Student: The target is a KTSC domain-containing protein from the Terrabacteria group. Its site spans strands, a helical stretch and nearby loops, and the binder is a nanobody.

Target sequence: MRLIIVESSLIYAIGYDAGTKVLEVVLKNELTYQYDGVPPEVHEQFMQAESKGKFFVGNVRDAYPCYQVRGRG

Starting nanobody: QVQLQESGGGLVQAGGSLRLSCAASGSTSDIFLMGWYRQAPGKLRELVAAINSGGKTFYADSVKGRFTISRDNAKNTVYLQMNSLKAEDTAVYYCNADSLTEYTSAQYWGQGTQVTVSS

Computed backbone of the complex, before any changes:
Amino acid sequence: MRLIIVESSLIYAIGYDAGTKVLEVVLKNELTYQYDGVPPEVHEQFMQAESKGKFFVGNVRDAYPCYQVRGRG
Amino acid sequence: QVQLQESGGGLVQAGGSLRLSCAASGSTSDIFLMGWYRQAPGKLRELVAAINSGGKTFYADSVKGRFTISRDNAKNTVYLQMNSLKAEDTAVYYCNADSLTEYTSAQYWGQGTQVTVSS
């Protein structure tokens, strides 16, 4: 999936695959997580959020099945 | 700031069962994901199962239907019930916890517990 670099003190990049509804979040410390079953509207709201860190904690972190993935390396 | 203590490993015959426990202590309020990884000799560490603070679970394909992860929020403890054990499940099992706030993230590991499945 394509990752988009974002402006955040916590998050480096966000990716989303609308076909699979998988959201990927890459943190500044390179820890990377995938979230299953994320609706497209939640992804859109995430990308528009003024604080992506606050949005992530409040709306994504605990709301969907999650697992850590290896980064690109 | 977070300590993880595993227990429940040991030697078991193929087809048998074990239950692993992992108790988290310290600053546990920001833990959002806990899980189990395993590493067999000569292999890379692999994710076995995970559970988030909302109770949503993930399993590796190799353990689906045989292993069940659960958590007791009051005790900050996660469990891995391992049924129908196979020789291929022989590994050191590590508890993992990830914490995250809007400003910081951290990852914590237990010391590991050996699971050995004999025929």
């Amino acid at each position: 999936m394509r990752l988009i670099i974002v402006e955040s003190s916590l998050i480096y990049a966000i990716g989303y695959d609308a076909g699979t509804k998988v959201l990927e979040v890459v943190l500044k410390n390179e820890l990377t997580y995938q979230y299953d079953g994320v609706p497209p509207e939640v992804h859109e709201q995430f990308m528009q959020a003024e604080s992506k860190g606050k949005f992530f904690v409040g709306n994504v972190r605990d709301a969907y099945p999650c697992y850590q993935v290896r980064g690109r390396g | 700031q977070v300590q993880l203590q595993e227990s429940g490993g040991g030697l078991v015959q193929a087809g048998g069962s074990l239950r692993l426990s992992c108790a988290a202590s310290g600053s546990t309020s920001d833990i959002f994901l806990m899980g189990w990884y395993r590493q067999a000799p000569g292999k890379l560490r692999e994710l076995v199962a995970a559970i988030n603070s909302g109770g949503k679970t993930f399993y590796a394909d190799s353990v689906k239907g045989r292993f069940t992860i659960s958590r007791d929020n009051a005790k900050n403890t996660v469990y891995l019930q391992m049924n129908s054990l196979k020789a291929e499940d022989t590994a050191v099992y590590y508890c993992n916890a990830d914490s995250l706030t809007e400003y910081t993230s951290a990852q914590y590991w237990g010391q590991g517990t050996q699971v050995t499945v004999s025929s």

How do they meet?

Tutor: The nanobody's three binding loops all take part. CDR1 lies against target Tyr33, Arg61 and Tyr67, CDR2 follows the stretch from Asp62 to Tyr67, and CDR3 reaches a hydrophobic patch around target Leu10 and Phe56. Numbering is sequential along each chain, not by an antibody scheme. Every structure and every shift in binding here is predicted, not measured. Each candidate is compared with the parent, the best design so far.

Student: True or false: relative to the parent, p.Ser105Ile would favor binding.

Tutor: False; predicted binding is about the same, so the parent stays. In CDR3, Ser105 hydrogen-bonds to target Asn29. Isoleucine gives up that bond and rests against target Leu10, Leu27 and Asn29, so the added packing may roughly repay the loss.

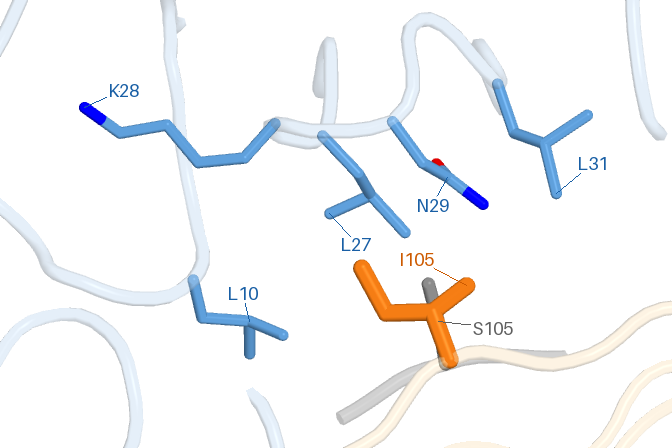
The p.Ser105Ile change near target Leu10, Leu27 and Asn29, with the old side chain gray, the new one orange and target residues blue. Throughout, dashed lines are the polar contacts of just the one model drawn; a bond that most other predictions lack is treated as absent in the text.

Student: Predict the outcome of p.Phe32Ile/p.Ser53Ala on complex formation.

Tutor: It is predicted to be disfavored. In the parent, Phe32 of CDR1 lies against target Tyr33 and Arg61, and Ser53 of CDR2 hydrogen-bonds to target Asp62. The candidate has no reliable placement, so losing the ring, the hydroxyl or both could be responsible.

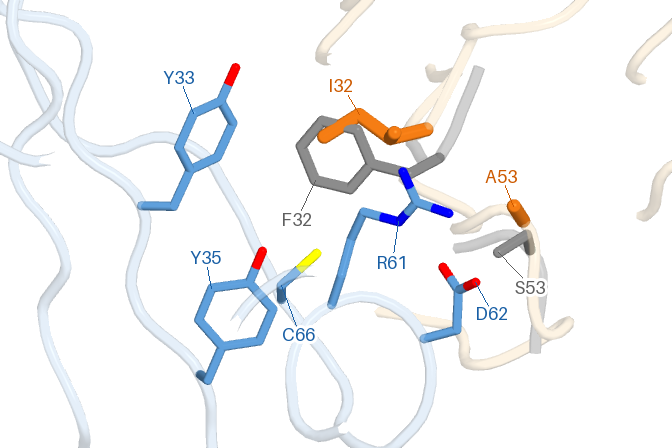
The p.Phe32Ile/p.Ser53Ala changes beside target Tyr33, Arg61 and Asp62.

Student: What does p.Ala50Phe/p.Asn52Phe do to affinity?

Tutor: It reduces predicted affinity. In CDR2, Ala50 only grazes target Cys66, while Asn52 hydrogen-bonds to the backbone of target Tyr64. Phenylalanine cannot make that bond, and two rings may crowd the surface, though their positions are uncertain.

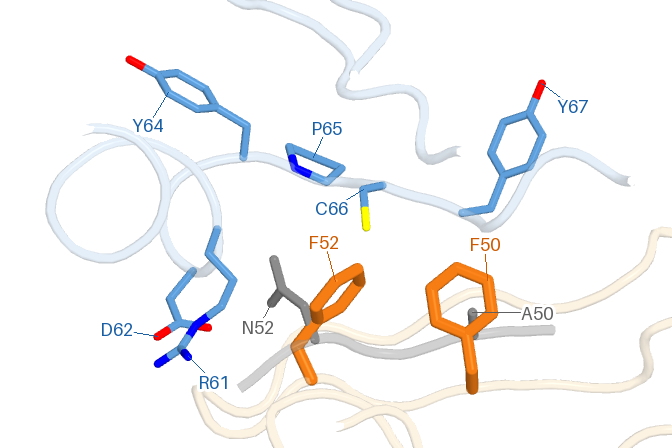
The p.Ala50Phe/p.Asn52Phe changes near target Tyr64 and Cys66.

Student: True or false: p.Phe58His would favor binding.

Tutor: True, as predicted, and this candidate becomes the parent. Either ring at this CDR2 position sits against target Tyr67, so the contacts do not explain the gain. A smaller, more polar ring may suit the neighborhood of target Asp36.

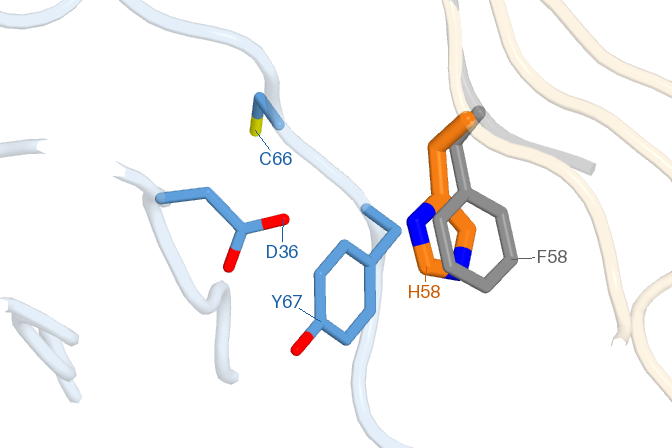
The p.Phe58His change with target Asp36, Cys66 and Tyr67.

Student: What is the prediction for complex formation with p.Glu102Tyr/p.Ser105Leu?

Tutor: It is predicted to be disfavored. Glu102 in CDR3 contacts target Gly53 and Lys54, whereas the tyrosine finds no lasting partner. Leu105 trades the hydrogen bond to target Asn29 for packing against Leu27, Asn29 and Leu31. This pair alone cannot show which change costs more.

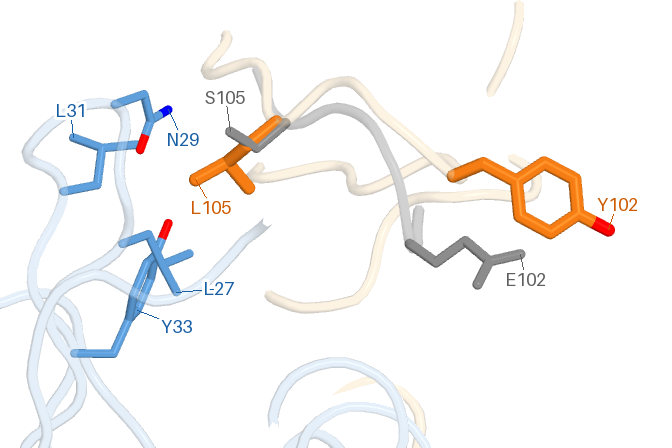
The p.Glu102Tyr/p.Ser105Leu changes, with the old binder laid onto the new pose, near target Leu27, Asn29 and Leu31.

Student: How does p.Asp30Lys/p.Leu33Val affect affinity?

Tutor: It is expected to lower it. In CDR1, Asp30 hardly reaches target Arg61, and lysine makes no stable contact. Binder Leu33 spans target Tyr33, Cys66 and Tyr67, but the shorter valine keeps only Cys66. Lost packing is a plausible cause, although the charge reversal may contribute.

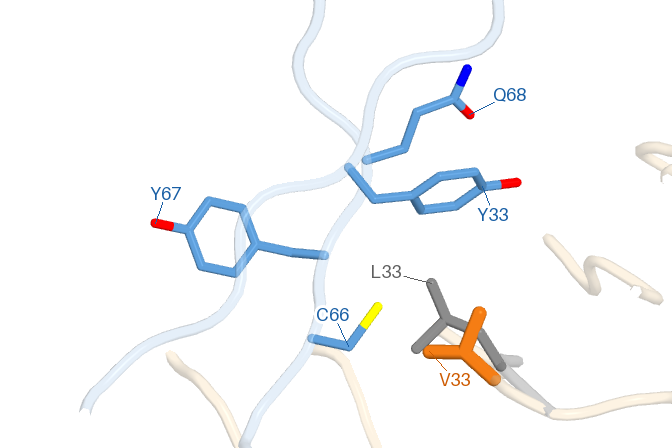
The p.Leu33Val change beside target Tyr33, Cys66 and Tyr67.

Student: True or false: p.Leu100Ile would favor binding.

Tutor: False; it is predicted to disfavor binding. Leu100 in CDR3 nestles among target Leu10, Leu27, Phe56 and Arg61, with its backbone hydrogen-bonded to Arg61. Isoleucine keeps all of this and adds target Tyr33, so no lost contact explains the result. Its branch, closer to the backbone, may fit less comfortably.

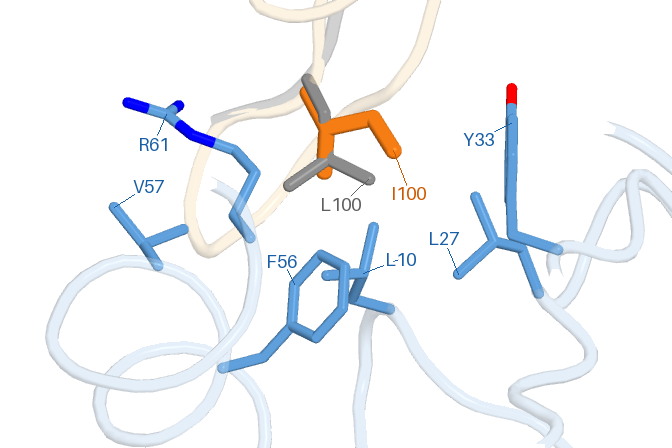
The p.Leu100Ile change among target Leu10, Leu27, Tyr33 and Phe56.

Student: Predict how p.Ser105Arg affects complex formation.

Tutor: It is predicted to be strongly disfavored. The serine hydroxyl that bonds to target Asn29 is gone, and no dependable pose emerges. Since isoleucine is tolerated here, the likelier problem is a long, charged side chain beside the target's leucines.

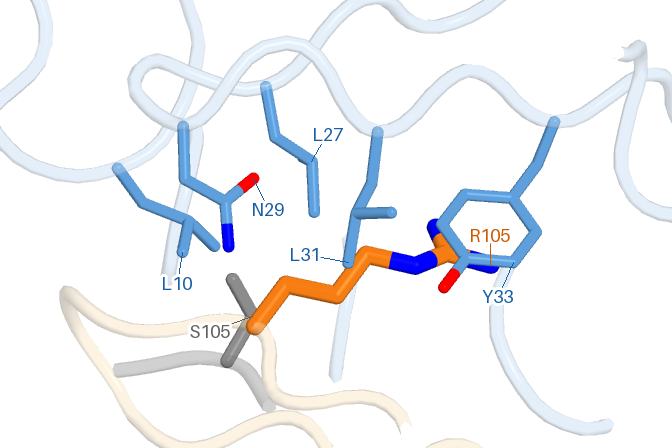
The p.Ser105Arg variant laid onto the parent's pose, near target Leu27, Asn29 and Leu31.

Student: What happens to affinity with p.Asn52Ile/p.Glu102Ser?

Tutor: Predicted affinity falls sharply. Isoleucine cannot reproduce the bond from Asn52 to the target's Tyr64 backbone, and serine lacks the reach and charge of Glu102 beside target Lys54. Either loss could matter, and the candidate cannot be placed with confidence.

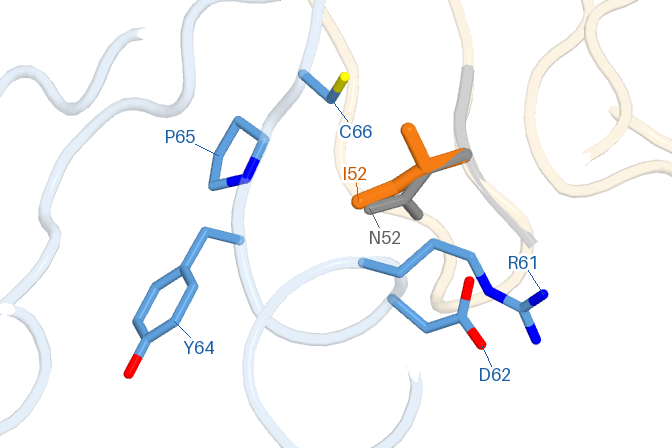
The p.Asn52Ile change laid onto the parent's pose, near target Asp62 and Tyr64.

Student: True or false: p.Phe32Ile/p.Thr101Trp would favor binding.

Tutor: False; modelled binding weakens. Ile32 keeps target Arg61 but loses Tyr33. In CDR3, Thr101 brushes target Leu10 and Val57, while tryptophan settles on nothing. Binder Asn52, His58 and Tyr103 gain contacts with target Arg61, Asp36 and Ser9, respectively, but Leu100 loses target Leu27, Phe56 and its bond to Arg61. That disturbance may outweigh the gains.

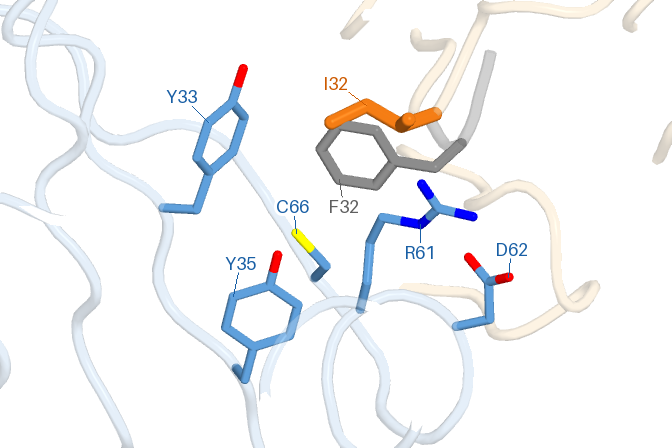
The p.Phe32Ile change beside target Tyr33 and Arg61.

Student: Predict the outcome of p.Leu100Tyr on complex formation.

Tutor: It is predicted to be heavily disfavored. Leucine fits against target Leu10, Leu27, Phe56 and Arg61, whereas tyrosine leaves the binding mode unresolved. Together with the isoleucine result, this suggests a patch selective for both size and shape.

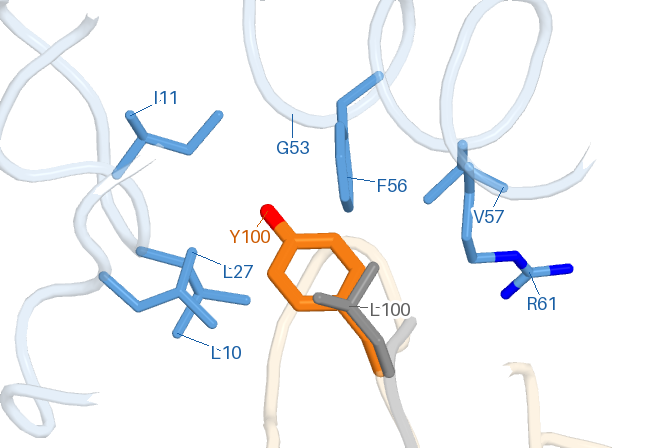
The p.Leu100Tyr change among target Leu10, Leu27, Phe56 and Arg61.

Student: What does p.His58Phe/p.Leu100Ile do to affinity?

Tutor: It reduces computed affinity. Phe58 still meets target Tyr67, and Ile100 again keeps leucine's contacts while adding target Tyr33. The contacts reveal little, but the outcome agrees with the earlier single changes at both positions.

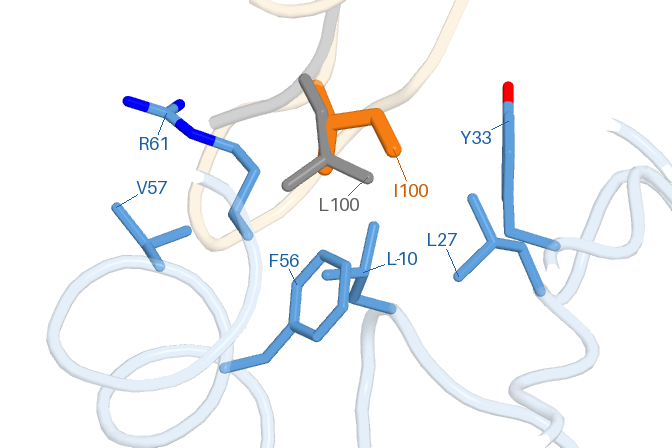
The p.Leu100Ile change with target Leu27, Tyr33, Phe56 and Arg61.

Student: True or false: p.His58Trp/p.Asp98Lys would favor binding.

Tutor: False; predicted binding is far weaker, with no trustworthy pose. In the parent, His58 rests on target Tyr67, and Asp98 in CDR3 both touches and hydrogen-bonds to target Tyr33. Lysine cannot accept that bond and tryptophan adds bulk, but their effects cannot be separated.

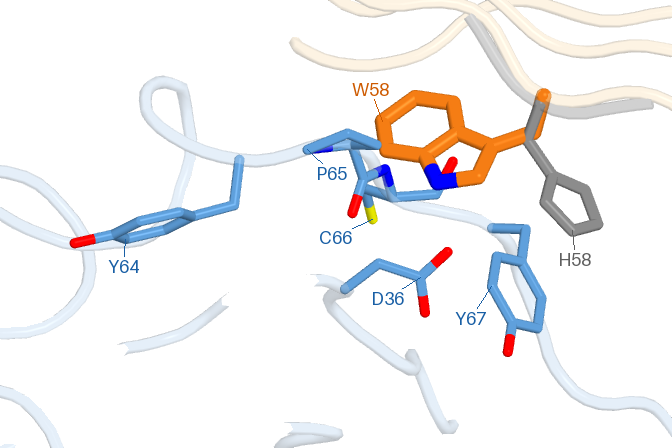
The p.His58Trp change laid onto the parent's pose, near target Asp36 and Tyr67.

Student: How should complex formation respond to p.Glu102Tyr alone?

Tutor: It is predicted to be disfavored. Tyrosine keeps the contacts with target Gly53 and Lys54 and adds a hydrogen bond to Ser51. Binder His58 gains a bond to target Asp36, while Leu100 loses target Leu10. Glutamate's negative charge near Lys54 may be worth more than the new bonds.

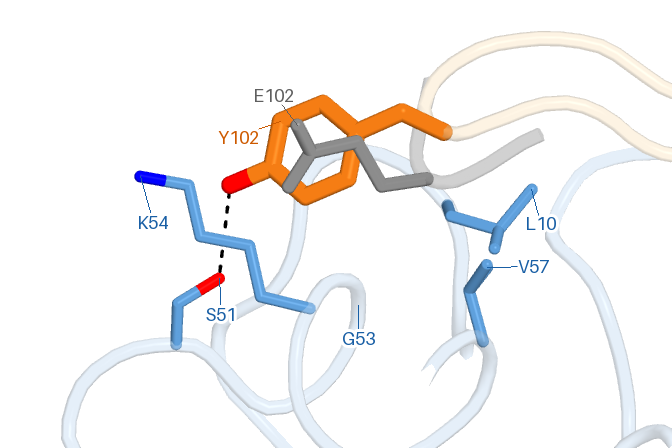
The p.Glu102Tyr change beside target Ser51, Gly53 and Lys54.

Student: And what does p.Asp30Tyr/p.Ser53Gly do to affinity?

Tutor: It raises predicted affinity greatly, and both changes enter the parent. Where Asp30 only skims target Arg61, tyrosine lies against Arg61 and Asp62 and hydrogen-bonds to Asp62. Gly53 replaces serine's bond to Asp62 with one from its backbone. Binder Phe32 gains target Cys66, and the Ser105 backbone bonds to target Asn29, though Leu100 loses target Leu27. Removing a negative charge and a side chain near Asp62 may allow a closer fit, but neither change can take sole credit.

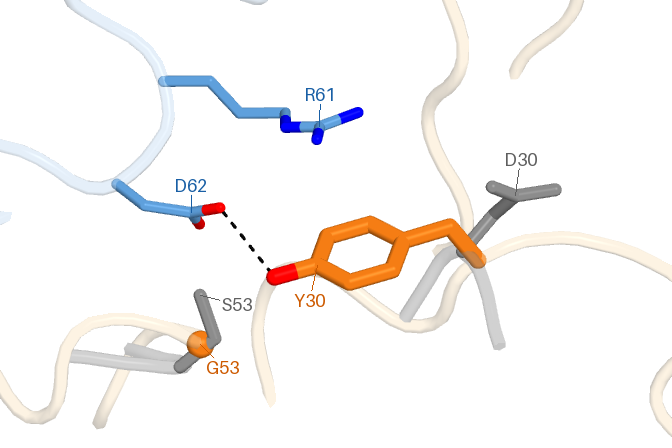
The p.Asp30Tyr/p.Ser53Gly changes with target Arg61 and Asp62.

Student: True or false: p.Asn96Ile/p.Asp98Tyr would favor binding.

Tutor: False; it is predicted to disfavor binding severely. In CDR3, Asn96 only just reaches target Gln68, while Asp98 bonds to target Tyr33. No convincing complex emerges for the candidate. As with lysine, a larger residue may not fit in place of Asp98, though both cases include a second change.

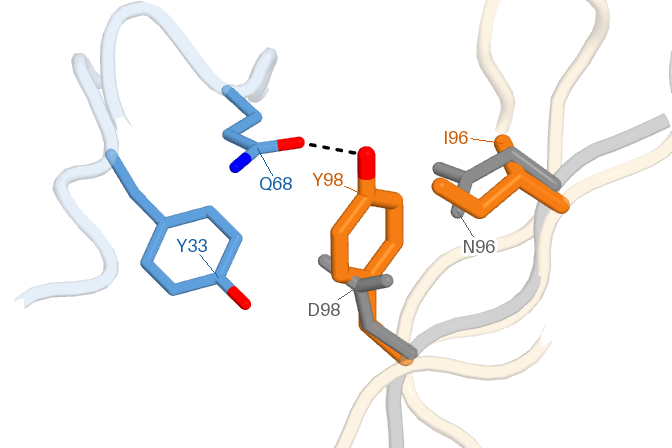
The p.Asn96Ile/p.Asp98Tyr changes near target Tyr33 and Gln68.

Student: Predict the effect of p.Tyr30Phe/p.Asn52Ala on complex formation.

Tutor: It is predicted to be strongly disfavored. Phe30 does not hold tyrosine's contacts with target Arg61 and Asp62. Asn52 touches target Asp62 and bonds to the Tyr64 backbone, whereas alanine merely grazes Tyr64 and Cys66. The backbone bonds from binder Gly53 and Ser105 vanish, as does the contact of Phe32 with target Cys66, although Leu100 regains target Leu27. One or both of the removed polar groups may support the wider interface.

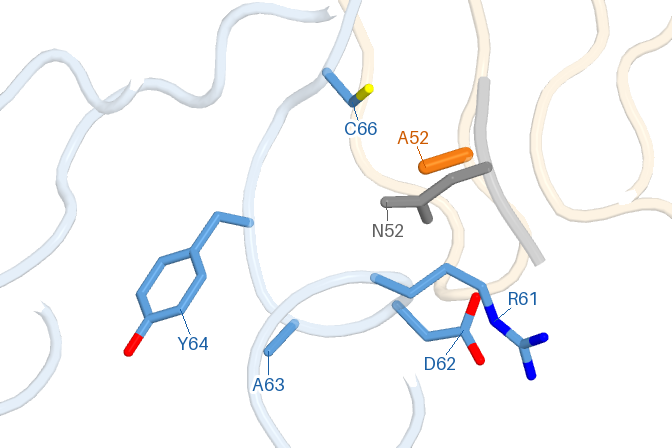
The p.Asn52Ala change beside target Asp62, Tyr64 and Cys66.

Student: How does p.Gly54Leu/p.Gln107Asp affect affinity?

Tutor: It raises predicted affinity, and the candidate becomes the parent. In CDR2, Leu54 packs against target Asp62, which glycine scarcely reaches. In CDR3, Asp107 keeps glutamine's contact with target Leu31 and its bond to Gln68. Framework Tyr37 now bonds to the target's Gln68 backbone, binder His58 bonds to target Asp36, and binder Ala50 meets target Tyr67. Tyr30 loses its hold on target Arg61 and Asp62, so the benefit may come from the interface resettling, through either change or both.

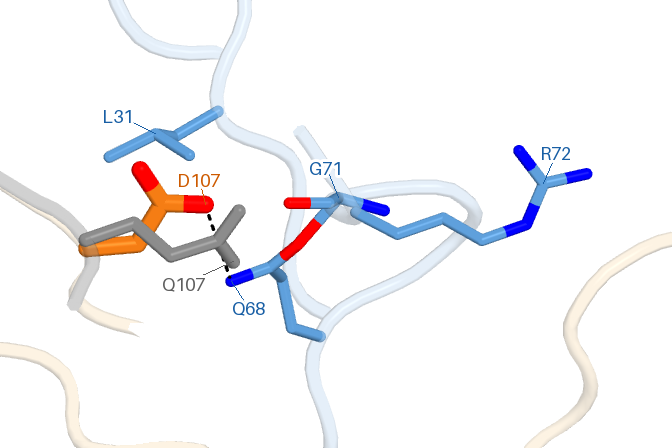
The p.Gln107Asp change near target Leu31, Gln68 and Arg72.

Student: True or false: p.Asp98Tyr/p.Ser105Val would favor binding.

Tutor: False; binding is expected to be much weaker. In this parent, Asp98 bonds to target Tyr33 and Gln68, and Ser105 bonds to target Asn29 through both side chain and backbone. The candidate's arrangement is uncertain. The earlier tolerance of Ile105 points toward the loss of Asp98, but that remains an inference.

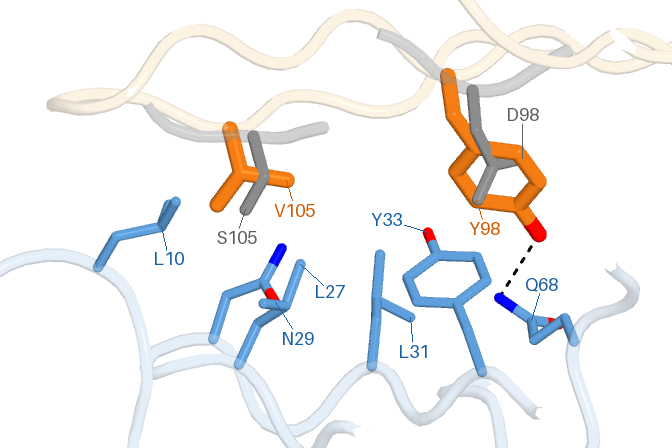
The p.Asp98Tyr/p.Ser105Val changes with target Asn29, Tyr33 and Gln68.

Student: Which design is best overall?

Tutor: The one carrying p.Asp30Tyr/p.Ser53Gly/p.Gly54Leu/p.Phe58His/p.Gln107Asp. It is predicted to bind far better than the starting nanobody, and its interface is modelled with confidence.

Final sequence: QVQLQESGGGLVQAGGSLRLSCAASGSTSYIFLMGWYRQAPGKLRELVAAINGLGKTHYADSVKGRFTISRDNAKNTVYLQMNSLKAEDTAVYYCNADSLTEYTSADYWGQGTQVTVSS

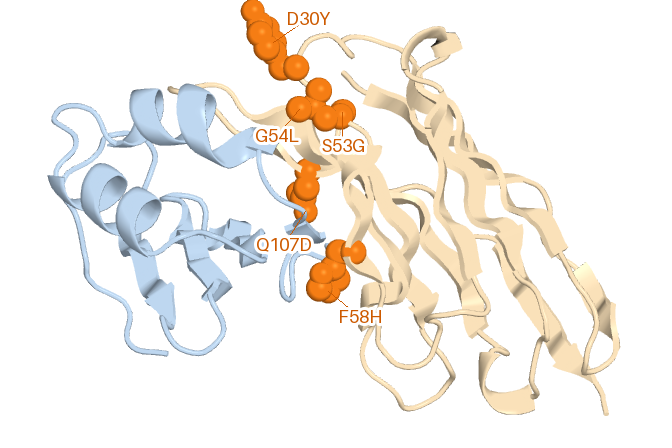
The whole final complex, with the target pale blue, the binder pale orange and side chains that differ from the start as orange spheres.

Student: So what does this target want from a binder?

Tutor: In CDR3, the predictions favor leucine at 100 against target Leu10 and Phe56, glutamate at 102 beside target Lys54, and aspartate at 98 bonding to target Tyr33 and Gln68. Position 105 accepts serine or isoleucine. In CDR1 they favor Phe32 and Leu33 around target Tyr33. In CDR2 they favor Asn52 for bonding to the target backbone, and histidine over phenylalanine at 58, by target Tyr67 and Asp36. The evidence for binder positions 32, 33, 52 and 98 comes only from paired changes.

Tyr30 with Gly53, and Leu54 with Asp107, are likewise favored as pairs, and each pair alters the surface facing target Asp62.

The predictions argue against arginine at 105, isoleucine or tyrosine at 100, and tyrosine at 102. Less directly, they argue against shrinking 32 or 33, making 52 nonpolar, or putting a large residue at 98. Extra contacts alone are a poor guide here, since shape and charge appear to matter more.